User: What surface does this minibinder cover? The target is the bacterial ubiquinone/menaquinone biosynthesis methyltransferase UbiE/COQ5, or possibly one domain of it.

Target sequence: MDMLSIARQKSNQVTWIEGDMTQFELKQKFNIITIFCDSLNYLSTDKDVKKTFQTVFHHLSDNGVFIFDVHTAYKMNTLFNNQSYIDETDNVFVGWDAIKGKEPLSVYHEMTFFVMQQDRSYQRFDESHYQRTFYEDTYKNFLKQVGFTDIKTFTDFNIEEHNENAHRLFFVVQK

Starting binder sequence: MRRYIAWVSDDGDDDDDGSSSSLRDILNDLVDKLRKVDLDDVEEVVRIILEGLKEMQHVDPDIRVVLVASDDSKFLFIVHV

Predicted starting complex, target first:
């Protein structure tokens, strides 16, 4: 799939850049930096997470805000702890094994897709993805080691919520 | 893969105004809203970001790792597909 050609189309207000979140250099400082949709969880090591936070720190203005979301440890230990899921839409059948990984709070998503074609046959696709999270306090320590000082958290999409059984943890971070 | 996780956890309602929007459209809308607020008002900034994230739950990401910088160099969005 040529997703990169779509992503490289310039809009009126944004510029799209393929890059590495652990080490990019945009020669700019930003007032708001986000890492959306558990994108940070694709990093497999604490070293890479800290590199990403360092890179963000260098690109964040003095009064800027860094916002990111991650899978909770609870989600990893319940939904992604050797569980299998099946789902079907009108034209896609998905078999999904969320297999506990070797590293703490890690998972391999082993996904098999059967996608209906125009002739009503199905084409099979297989994907394997790795994700890892850390405990809330571990992320806070990484952020402090990098130099961030103001760290707020909340669960799910509610700024005032602190639910121990939530699946998503948000961080709002300032220098 | 992230798009399938989001669709699997969806409650099955296909009222998908946001799902007809591309990731690009959502990010442009975020930039428009963020340019109208005082960026020192962190609570309002967070609220705007969360609304955009809710819309992203209904969009099929079609790119890998993307760094998206606003033209005025104020906002950077990082998304992995």
């Amino acid at each position: 799939m040529d997703m990169l050609s779509i992503a490289r189309q310039k809009s009126n207000q944004v510029t799209w850049i393929e890059g590495d979140m652990t080490q990019f250099e945009l020669k700019q400082k930003f007032n708001i930096i986000t890492i959306f949709c558990d994108s940070l969880n694709y990093l497999s090591t604490d070293k890479d997470v800290k590199k990403t936070f360092q890179t963000v720190f260098h690109h964040l203005s003095d009064n800027g805000v860094f916002i990111f979301d991650v899978h909770t440890a609870y989600k990893m230990n319940t939904l992604f702890n050797n569980q299998s899921y099946i789902d079907e839409t009108d034209n896609v059948f998905v078999g999904w094994d969320a297999i506990k990984g070797k590293e703490p709070l890690s998972v391999y998503h082993e996904m098999t897709f059967f996608v209906m074609q125009q002739d009503r046959s199905y084409q099979r696709f297989d994907e394997s993805h790795y994700q890892r999270t850390f405990y809330e306090d571990t992320y806070k320590n990484f952020l402090k080691q990098v130099g961030f000082t103001d760290i707020k958290t909340f669960t799910d999409f509610n700024i005032e919520e602190h639910n121990e059984n939530a699946h998503r943890l948000f961080f709002v971070v300032q220098k | 893969m992230r798009r399938y996780i989001a669709w699997v956890s969806d409650d099955g309602d296909d009222d998908d105004d946001g799902s007809s929007s591309s990731l690009r459209d959502i990010l442009n809308d975020l930039v428009d809203k963020l340019r109208k607020v005082d960026l020192d008002d962190v609570e309002e900034v967070v609220r705007i970001i969360l609304e955009g994230l809710k819309e992203m739950q209904h969009v099929d990401p079609d790119i890998r790792v993307v760094l998206v910088a606003s033209d005025d160099s104020k906002f950077l969005f990082i998304v992995h597909v």

Advisor: It covers a largely hydrophobic stretch of the target's strands and loops. Binder strands pair with the target backbone around Thr15 to Ile17 and Ile32 to Phe36, while binder helices lie against the target's Trp16, Phe36, Phe154, Phe157 and Phe170. All structures and binding changes discussed here come from computation, not measurement.

User: What does Leu76Met do? That leucine, in the binder's second strand, touches target Phe24, Leu26, Phe30 and Ile33.

Advisor: The substitution is predicted to be tolerated. Methionine keeps those partners and the backbone hydrogen bonds to target Ile32 and Thr34, so either flexible or branched hydrophobic bulk seems to fit. With no clear gain, the parent sequence stays unchanged.

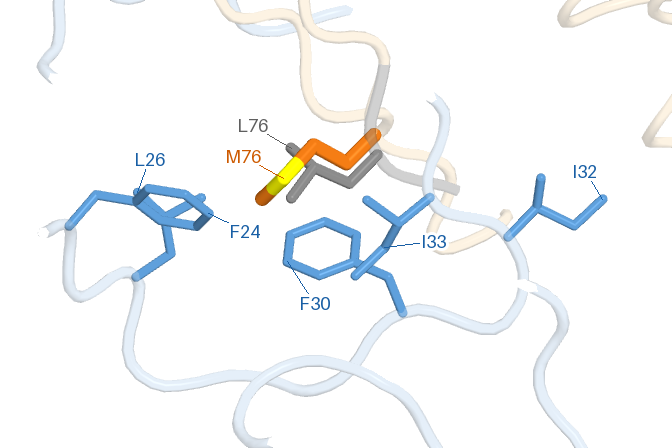
Leu76Met near target Phe24, Leu26, Phe30 and Ile33, with the old side chain gray, the new one orange and target residues blue. Dashes in these pictures mark polar contacts in a single prediction; the text goes by what most predictions agree on, which may be fewer bonds.

User: And Val68Ile, in the binder's first strand, where valine meets target Val14 and Trp16?

Advisor: This too is predicted to be tolerated, and it is not kept. Isoleucine touches the same residues, probably because it preserves valine's branched, strand-friendly shape.

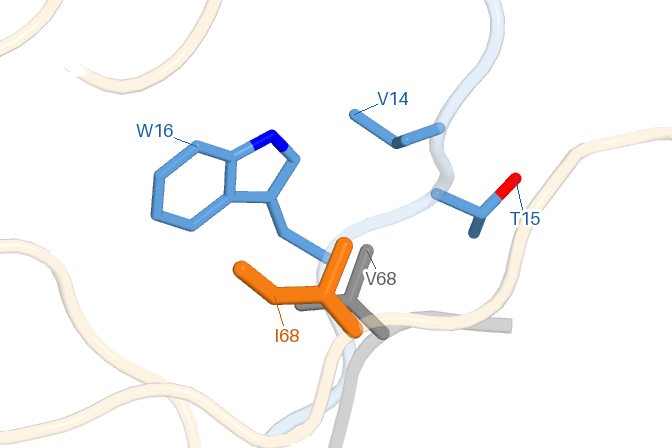
Val68Ile beside target Val14, Thr15 and Trp16.

User: Binder Lys74, in a loop, makes backbone hydrogen bonds with target Asn31 and Ile32. What about Lys74Asn?

Advisor: Lys74Asn is predicted to be damaging, so lysine stays. The design has no reliably placed complex, leaving the cause unclear. Asparagine could form the same backbone bonds in principle, but it may favor a different loop shape.

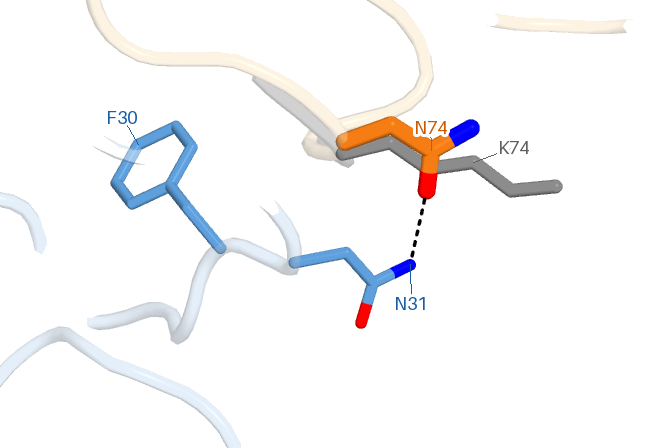
Lys74Asn with target Phe30 and Asn31.

User: In the binder's third helix, Lys54 rests against target Phe157. How does Lys54Arg fare?

Advisor: Arginine is predicted to be tolerated, without displacing the parent sequence. It still touches Phe157, and either long, positively charged side chain can plausibly lie along that ring.

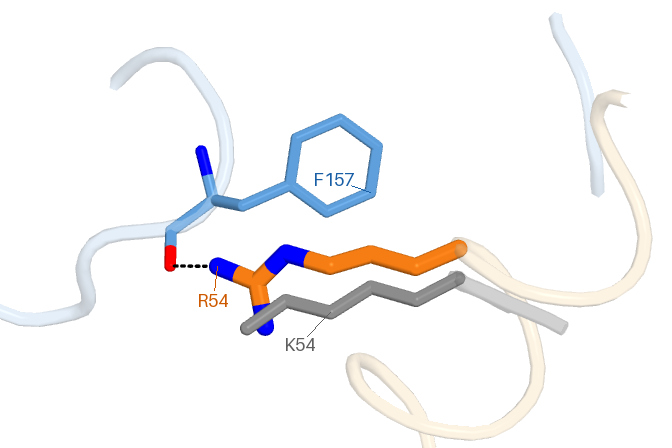
Lys54Arg next to target Phe157.

User: What happens with Leu67Asn? This first-strand leucine touches target Ile17, Gly19 and Phe24, and its backbone bonds to Ile17.

Advisor: The design ranks about level, so the substitution is predicted to be tolerated, though leucine is retained. Asparagine still touches Ile17 but loses the other interactions, and binder Ile49 leaves target Phe36. The contacts do not explain why these losses cost so little.

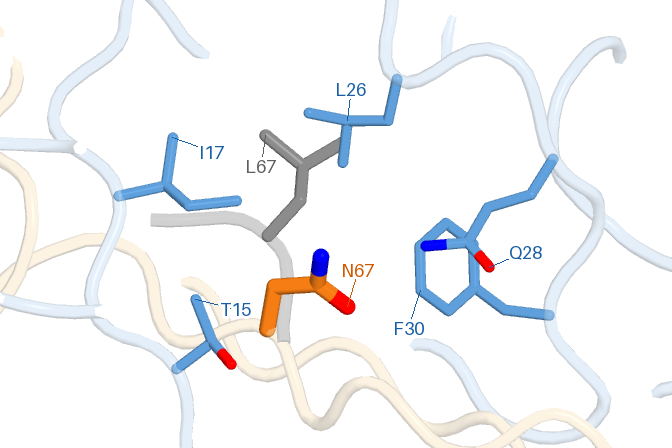
Leu67Asn near target Thr15, Ile17, Leu26 and Phe30, with the old binder superimposed on the new pose.

User: Ile49, in the binder's third helix, sits against target Thr34, Phe36 and Ile67. What does Ile49Val give?

Advisor: It is predicted to be advantageous and joins the parent sequence. Valine keeps Phe36 and Ile67 while giving up Thr34. Removing a methyl group may let the helix settle more comfortably against the target's strands.

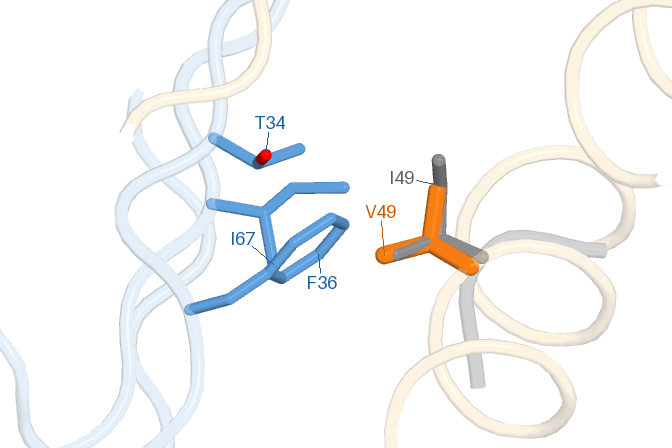
Ile49Val facing target Thr34, Phe36 and Ile67.

User: How about Tyr4Lys? The tyrosine, in the binder's first helix, contacts target Met111, Phe113, Glu127 and His129.

Advisor: Lysine is predicted to be tolerated here and is not carried forward. It keeps Phe113 and forms a salt bridge with Glu127, but loses Met111 and His129, while binder Gln57 leaves target Phe157. The charge pair may roughly offset the lost packing.

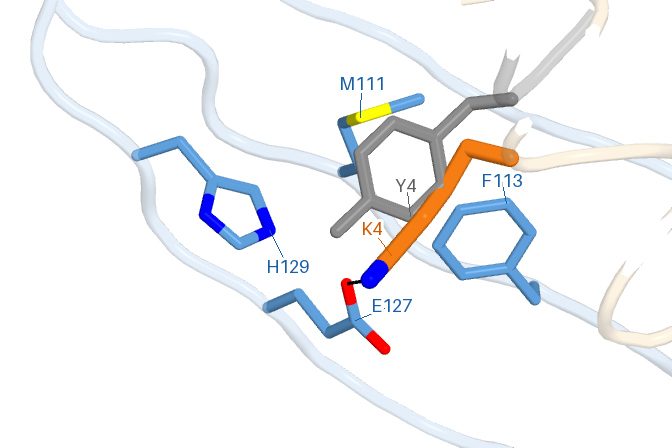
Tyr4Lys among target Met111, Phe113, Glu127 and His129.

User: Back at binder Val68, against target Val14 and Trp16, what does Val68His do?

Advisor: This substitution is predicted to be damaging and is dropped. The binder shifts, with histidine now hydrogen bonding to target Gln28 and touching Phe30, and binder Arg24 loses target Trp16. Since isoleucine is accommodated, the original site seems to prefer a branched hydrocarbon to a polar ring.

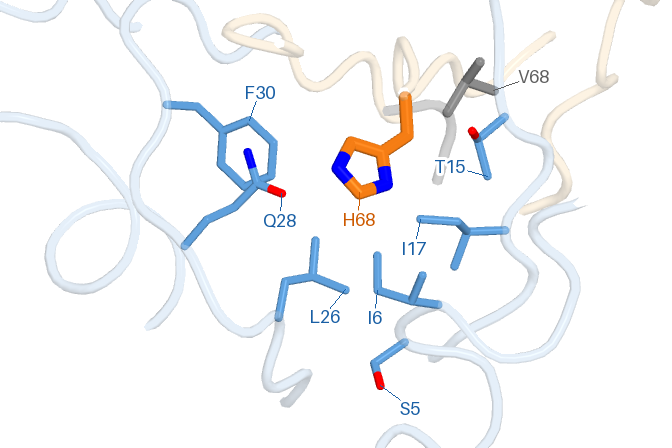
Val68His with target Thr15, Ile17, Gln28 and Phe30 among the residues drawn.

User: Leu34, in the binder's second helix, leans on target Ile32. What is the result of Leu34Ser?

Advisor: Serine is predicted to be damaging, so leucine remains. The new residue makes no lasting target contact, and the binder moves, pulling its Leu23 and Arg24 off target Trp16. A small polar group probably cannot replace the hydrophobic support that positions this helix.

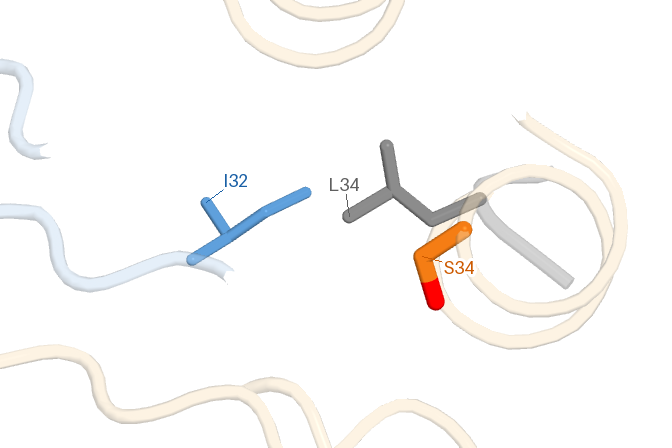
Leu34Ser beside target Ile32.

User: Binder Ala69, in the first strand, touches target Phe30 and bonds through its backbone to Thr15. What about Ala69Ser?

Advisor: The design falls behind the parent sequence: Ala69Ser is predicted to be damaging and is set aside. Serine holds neither interaction, and in the shifted pose binder Trp7 meets target Thr15 and Ile17. A hydroxyl may be poorly suited to the nonpolar spot beside Phe30.

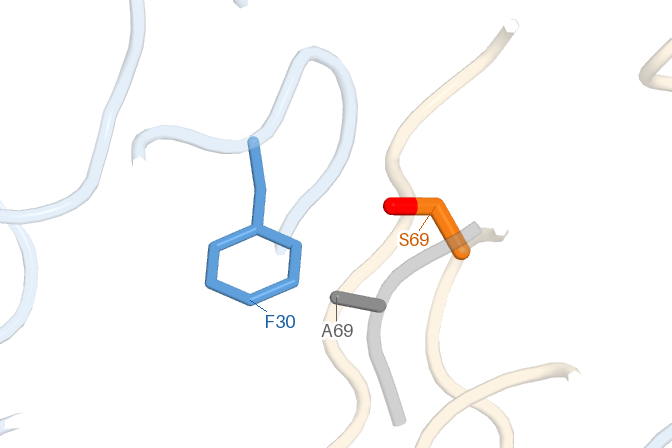
Ala69Ser near target Phe30, with the old binder superimposed on the new pose.

User: And Ala69Gly, replacing that same alanine by target Thr15 and Phe30?

Advisor: Glycine is also predicted to be damaging, and alanine stays. Again the position loses steady contact, the pose changes, and binder Leu23 and Arg24 leave target Trp16. Glycine removes the methyl group and loosens the backbone. Together with serine, it suggests that a small nonpolar side chain helps hold this strand in place.

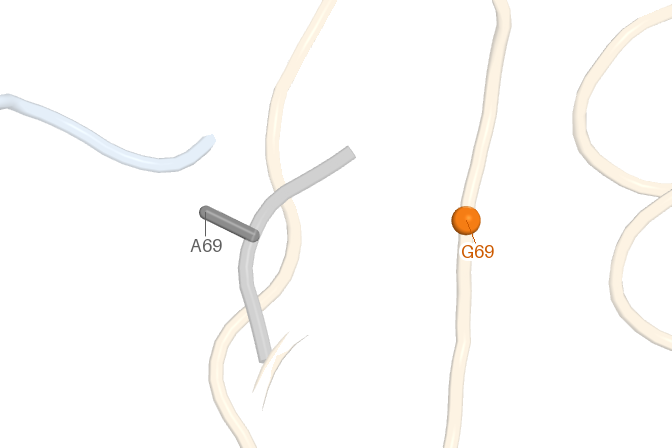
Ala69Gly with the old binder superimposed on the new pose and no target residue near enough to draw.

User: Val46, in the binder's third helix, nestles among target Phe154, Ile159 and Val172. How does Val46Trp do?

Advisor: It is predicted to be severely damaging and is discarded. No trustworthy binding pose emerges, so new contacts cannot be described. The likeliest explanation is that tryptophan is too large for the space valine occupies.

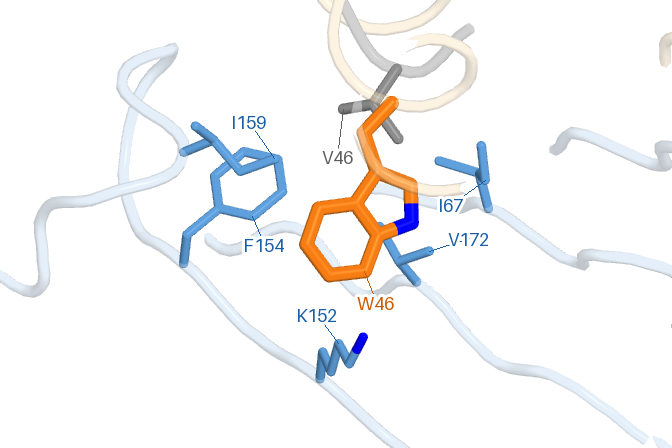
Val46Trp among target Ile67, Lys152, Phe154, Ile159 and Val172.

User: What about Val66Phe, in the binder's first strand, where valine touches target Trp16?

Advisor: Phenylalanine is predicted to be advantageous, and the parent sequence now carries it alongside Val49. It keeps Trp16 and reaches target Glu18. Binder Leu27 also gains contact with Trp16 and binder Arg64 with Glu18, although binder Met56 loses target Cys37. The broad ring probably covers this part of the target strand more fully.

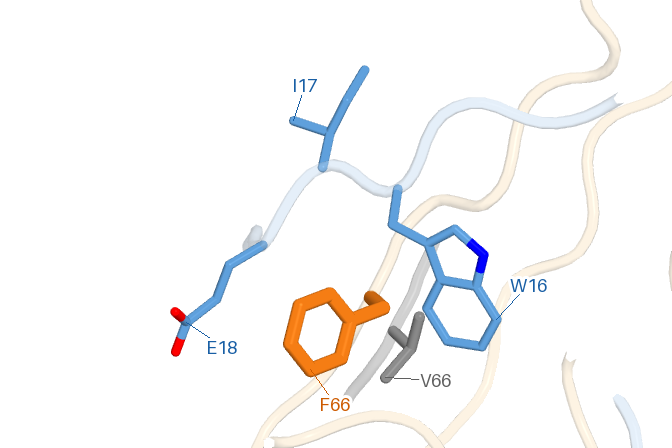
Val66Phe alongside target Trp16, Ile17 and Glu18.

User: In this parent sequence, binder Leu67 touches target Phe24 and keeps its backbone bond to Ile17. What does Leu67Ala do?

Advisor: Leu67Ala is predicted to be strongly damaging and is not adopted. The backbone bond survives, but the Phe24 contact goes and the binder shifts, its Tyr4 leaving target Met111 and Phe113. Lost hydrophobic contact cannot be the whole story, because asparagine also loses Phe24. Side-chain size may matter, or the difference may reflect the changed parent sequence.

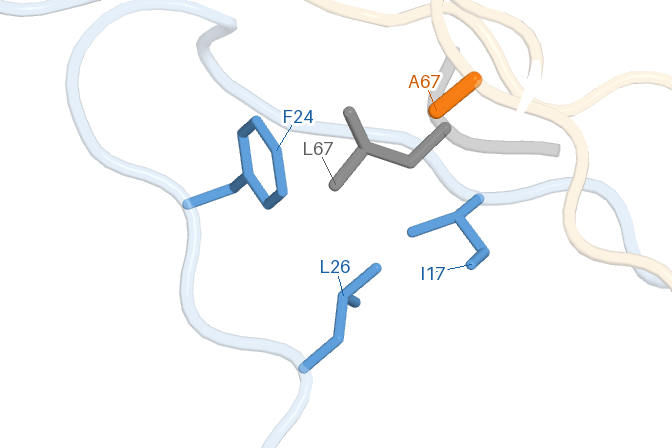
Leu67Ala near target Ile17, Phe24 and Leu26.

User: Leu53, in the binder's third helix, contacts target Phe36, Cys37, Phe157 and Phe170. What comes of Leu53Ala?

Advisor: This one is predicted to be highly advantageous and enters the parent sequence. Alanine retains only Phe36 and Phe170, but its neighbors gain: binder Leu50 reaches target Ile159, Met56 regains target Cys37, and Gln57 hydrogen bonds to target Arg168. Leucine may prop the helix away from the surface, whereas helix-friendly alanine lets it seat better.

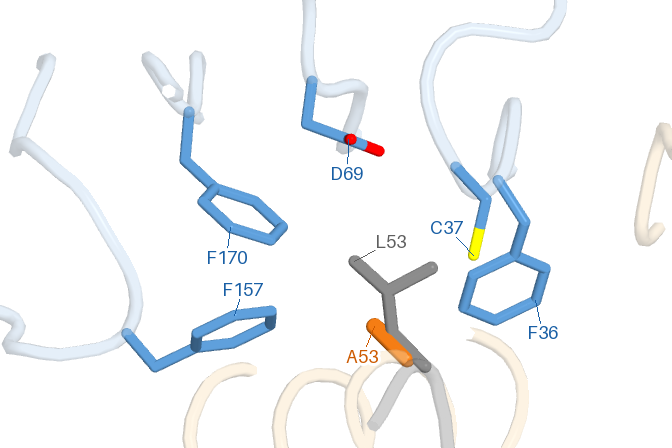
Leu53Ala facing target Phe36, Cys37, Phe157 and Phe170.

User: Binder His80, in the second strand, touches target Ser39 and Tyr42, with a backbone hydrogen bond to Ser39. And His80Pro?

Advisor: Proline is predicted to be very damaging, so histidine is kept. It touches target Cys37 in place of Ser39 and Tyr42, and the bond between binder Gln57 and target Arg168 disappears. Proline lacks a backbone NH and restricts the chain, which probably disrupts the end of this strand.

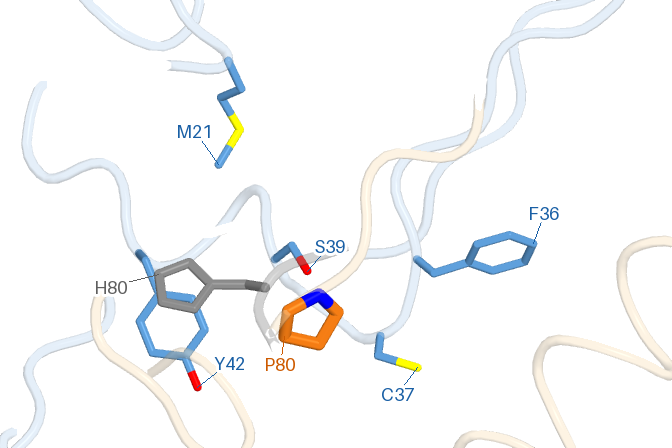
His80Pro near target Cys37, Ser39 and Tyr42.

User: How does Leu27Tyr fare? That leucine, in the binder's second helix, lies against target Trp16.

Advisor: The substitution is predicted to be heavily damaging, and the parent sequence stands. Tyrosine still touches Trp16, but binder Leu30 and Phe77 lose target Phe36, and binder Ile5 loses target Trp96. The larger ring may disturb the surrounding packing.

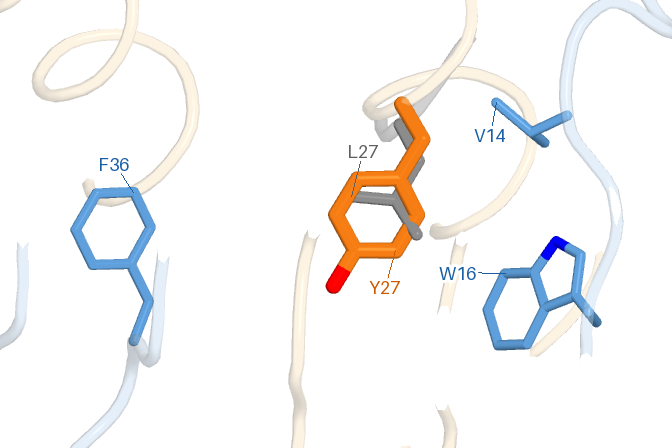
Leu27Tyr with target Val14, Trp16 and Phe36.

User: Val8, in the binder's first helix, has no consistent target contact. What does Val8Tyr do?

Advisor: Tyrosine is predicted to be tolerated and is not retained. It reaches target Val92, Phe113, Val115 and Phe125 and hydrogen bonds to Glu127, while binder Ile5 loses target Trp96. That loss may offset the gain, and added contacts evidently need not improve predicted binding.

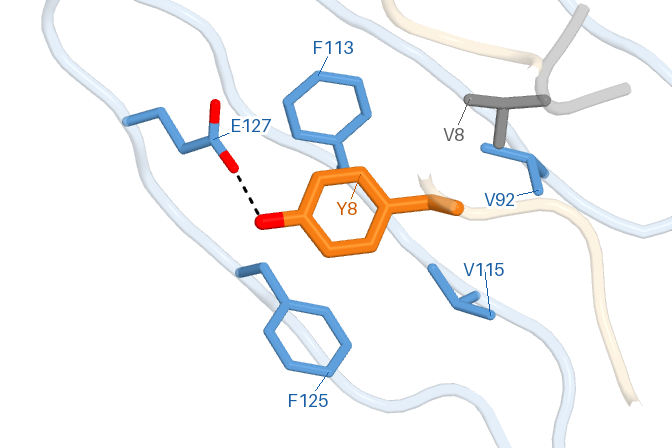
Val8Tyr among target Val92, Phe113, Val115, Phe125 and Glu127, with the old binder superimposed on the new pose.

User: Which design is best overall?

Advisor: The one combining Ile49Val, Val66Phe and Leu53Ala. It is predicted to bind far better than the starting design, with a confidently modelled interface.

Final binder sequence: MRRYIAWVSDDGDDDDDGSSSSLRDILNDLVDKLRKVDLDDVEEVVRIVLEGAKEMQHVDPDIRVFLVASDDSKFLFIVHV

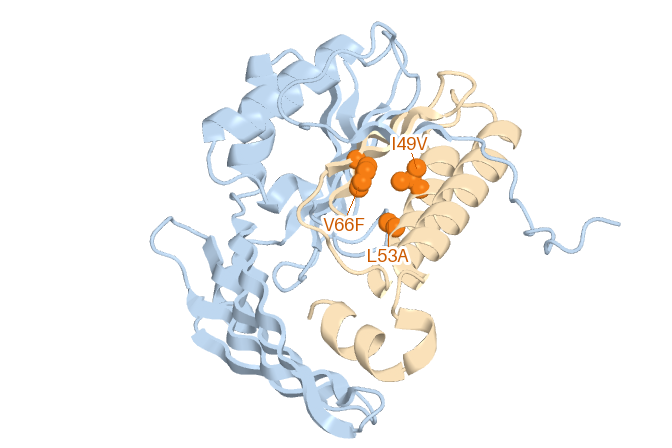
The whole final complex, with the target pale blue, the binder pale orange and side chains that differ from the start as orange spheres.

User: So what does this target want from a binder?

Advisor: The predictions favor paired strands backed by closely fitted helices. Binder positions 67, 69 and 71 bond to the target backbone from Gln13 to Ile17, and positions 74, 76 and 78 do so from Asn31 to Phe36. Along these stretches, the binder does best with an aromatic ring at 66 beside target Trp16, valine or isoleucine at 68, alanine at 69, and leucine or methionine at 76. Its Leu67, Lys74 and His80 are worth preserving.

In the binder's third helix, the predictions favor compact nonpolar side chains: valine at 46 and 49, and especially alanine at 53 against target Phe36 and Phe170. In the second helix, leucine suits both 27 and 34, facing target Trp16 and Ile32 respectively. Binder positions 4, 8 and 54 accept the alternatives tried without clear benefit.

The binder changes to avoid are bulky rings at 27 or 46, serine at 34, alanine at 67, histidine at 68, serine or glycine at 69, asparagine at 74 and proline at 80.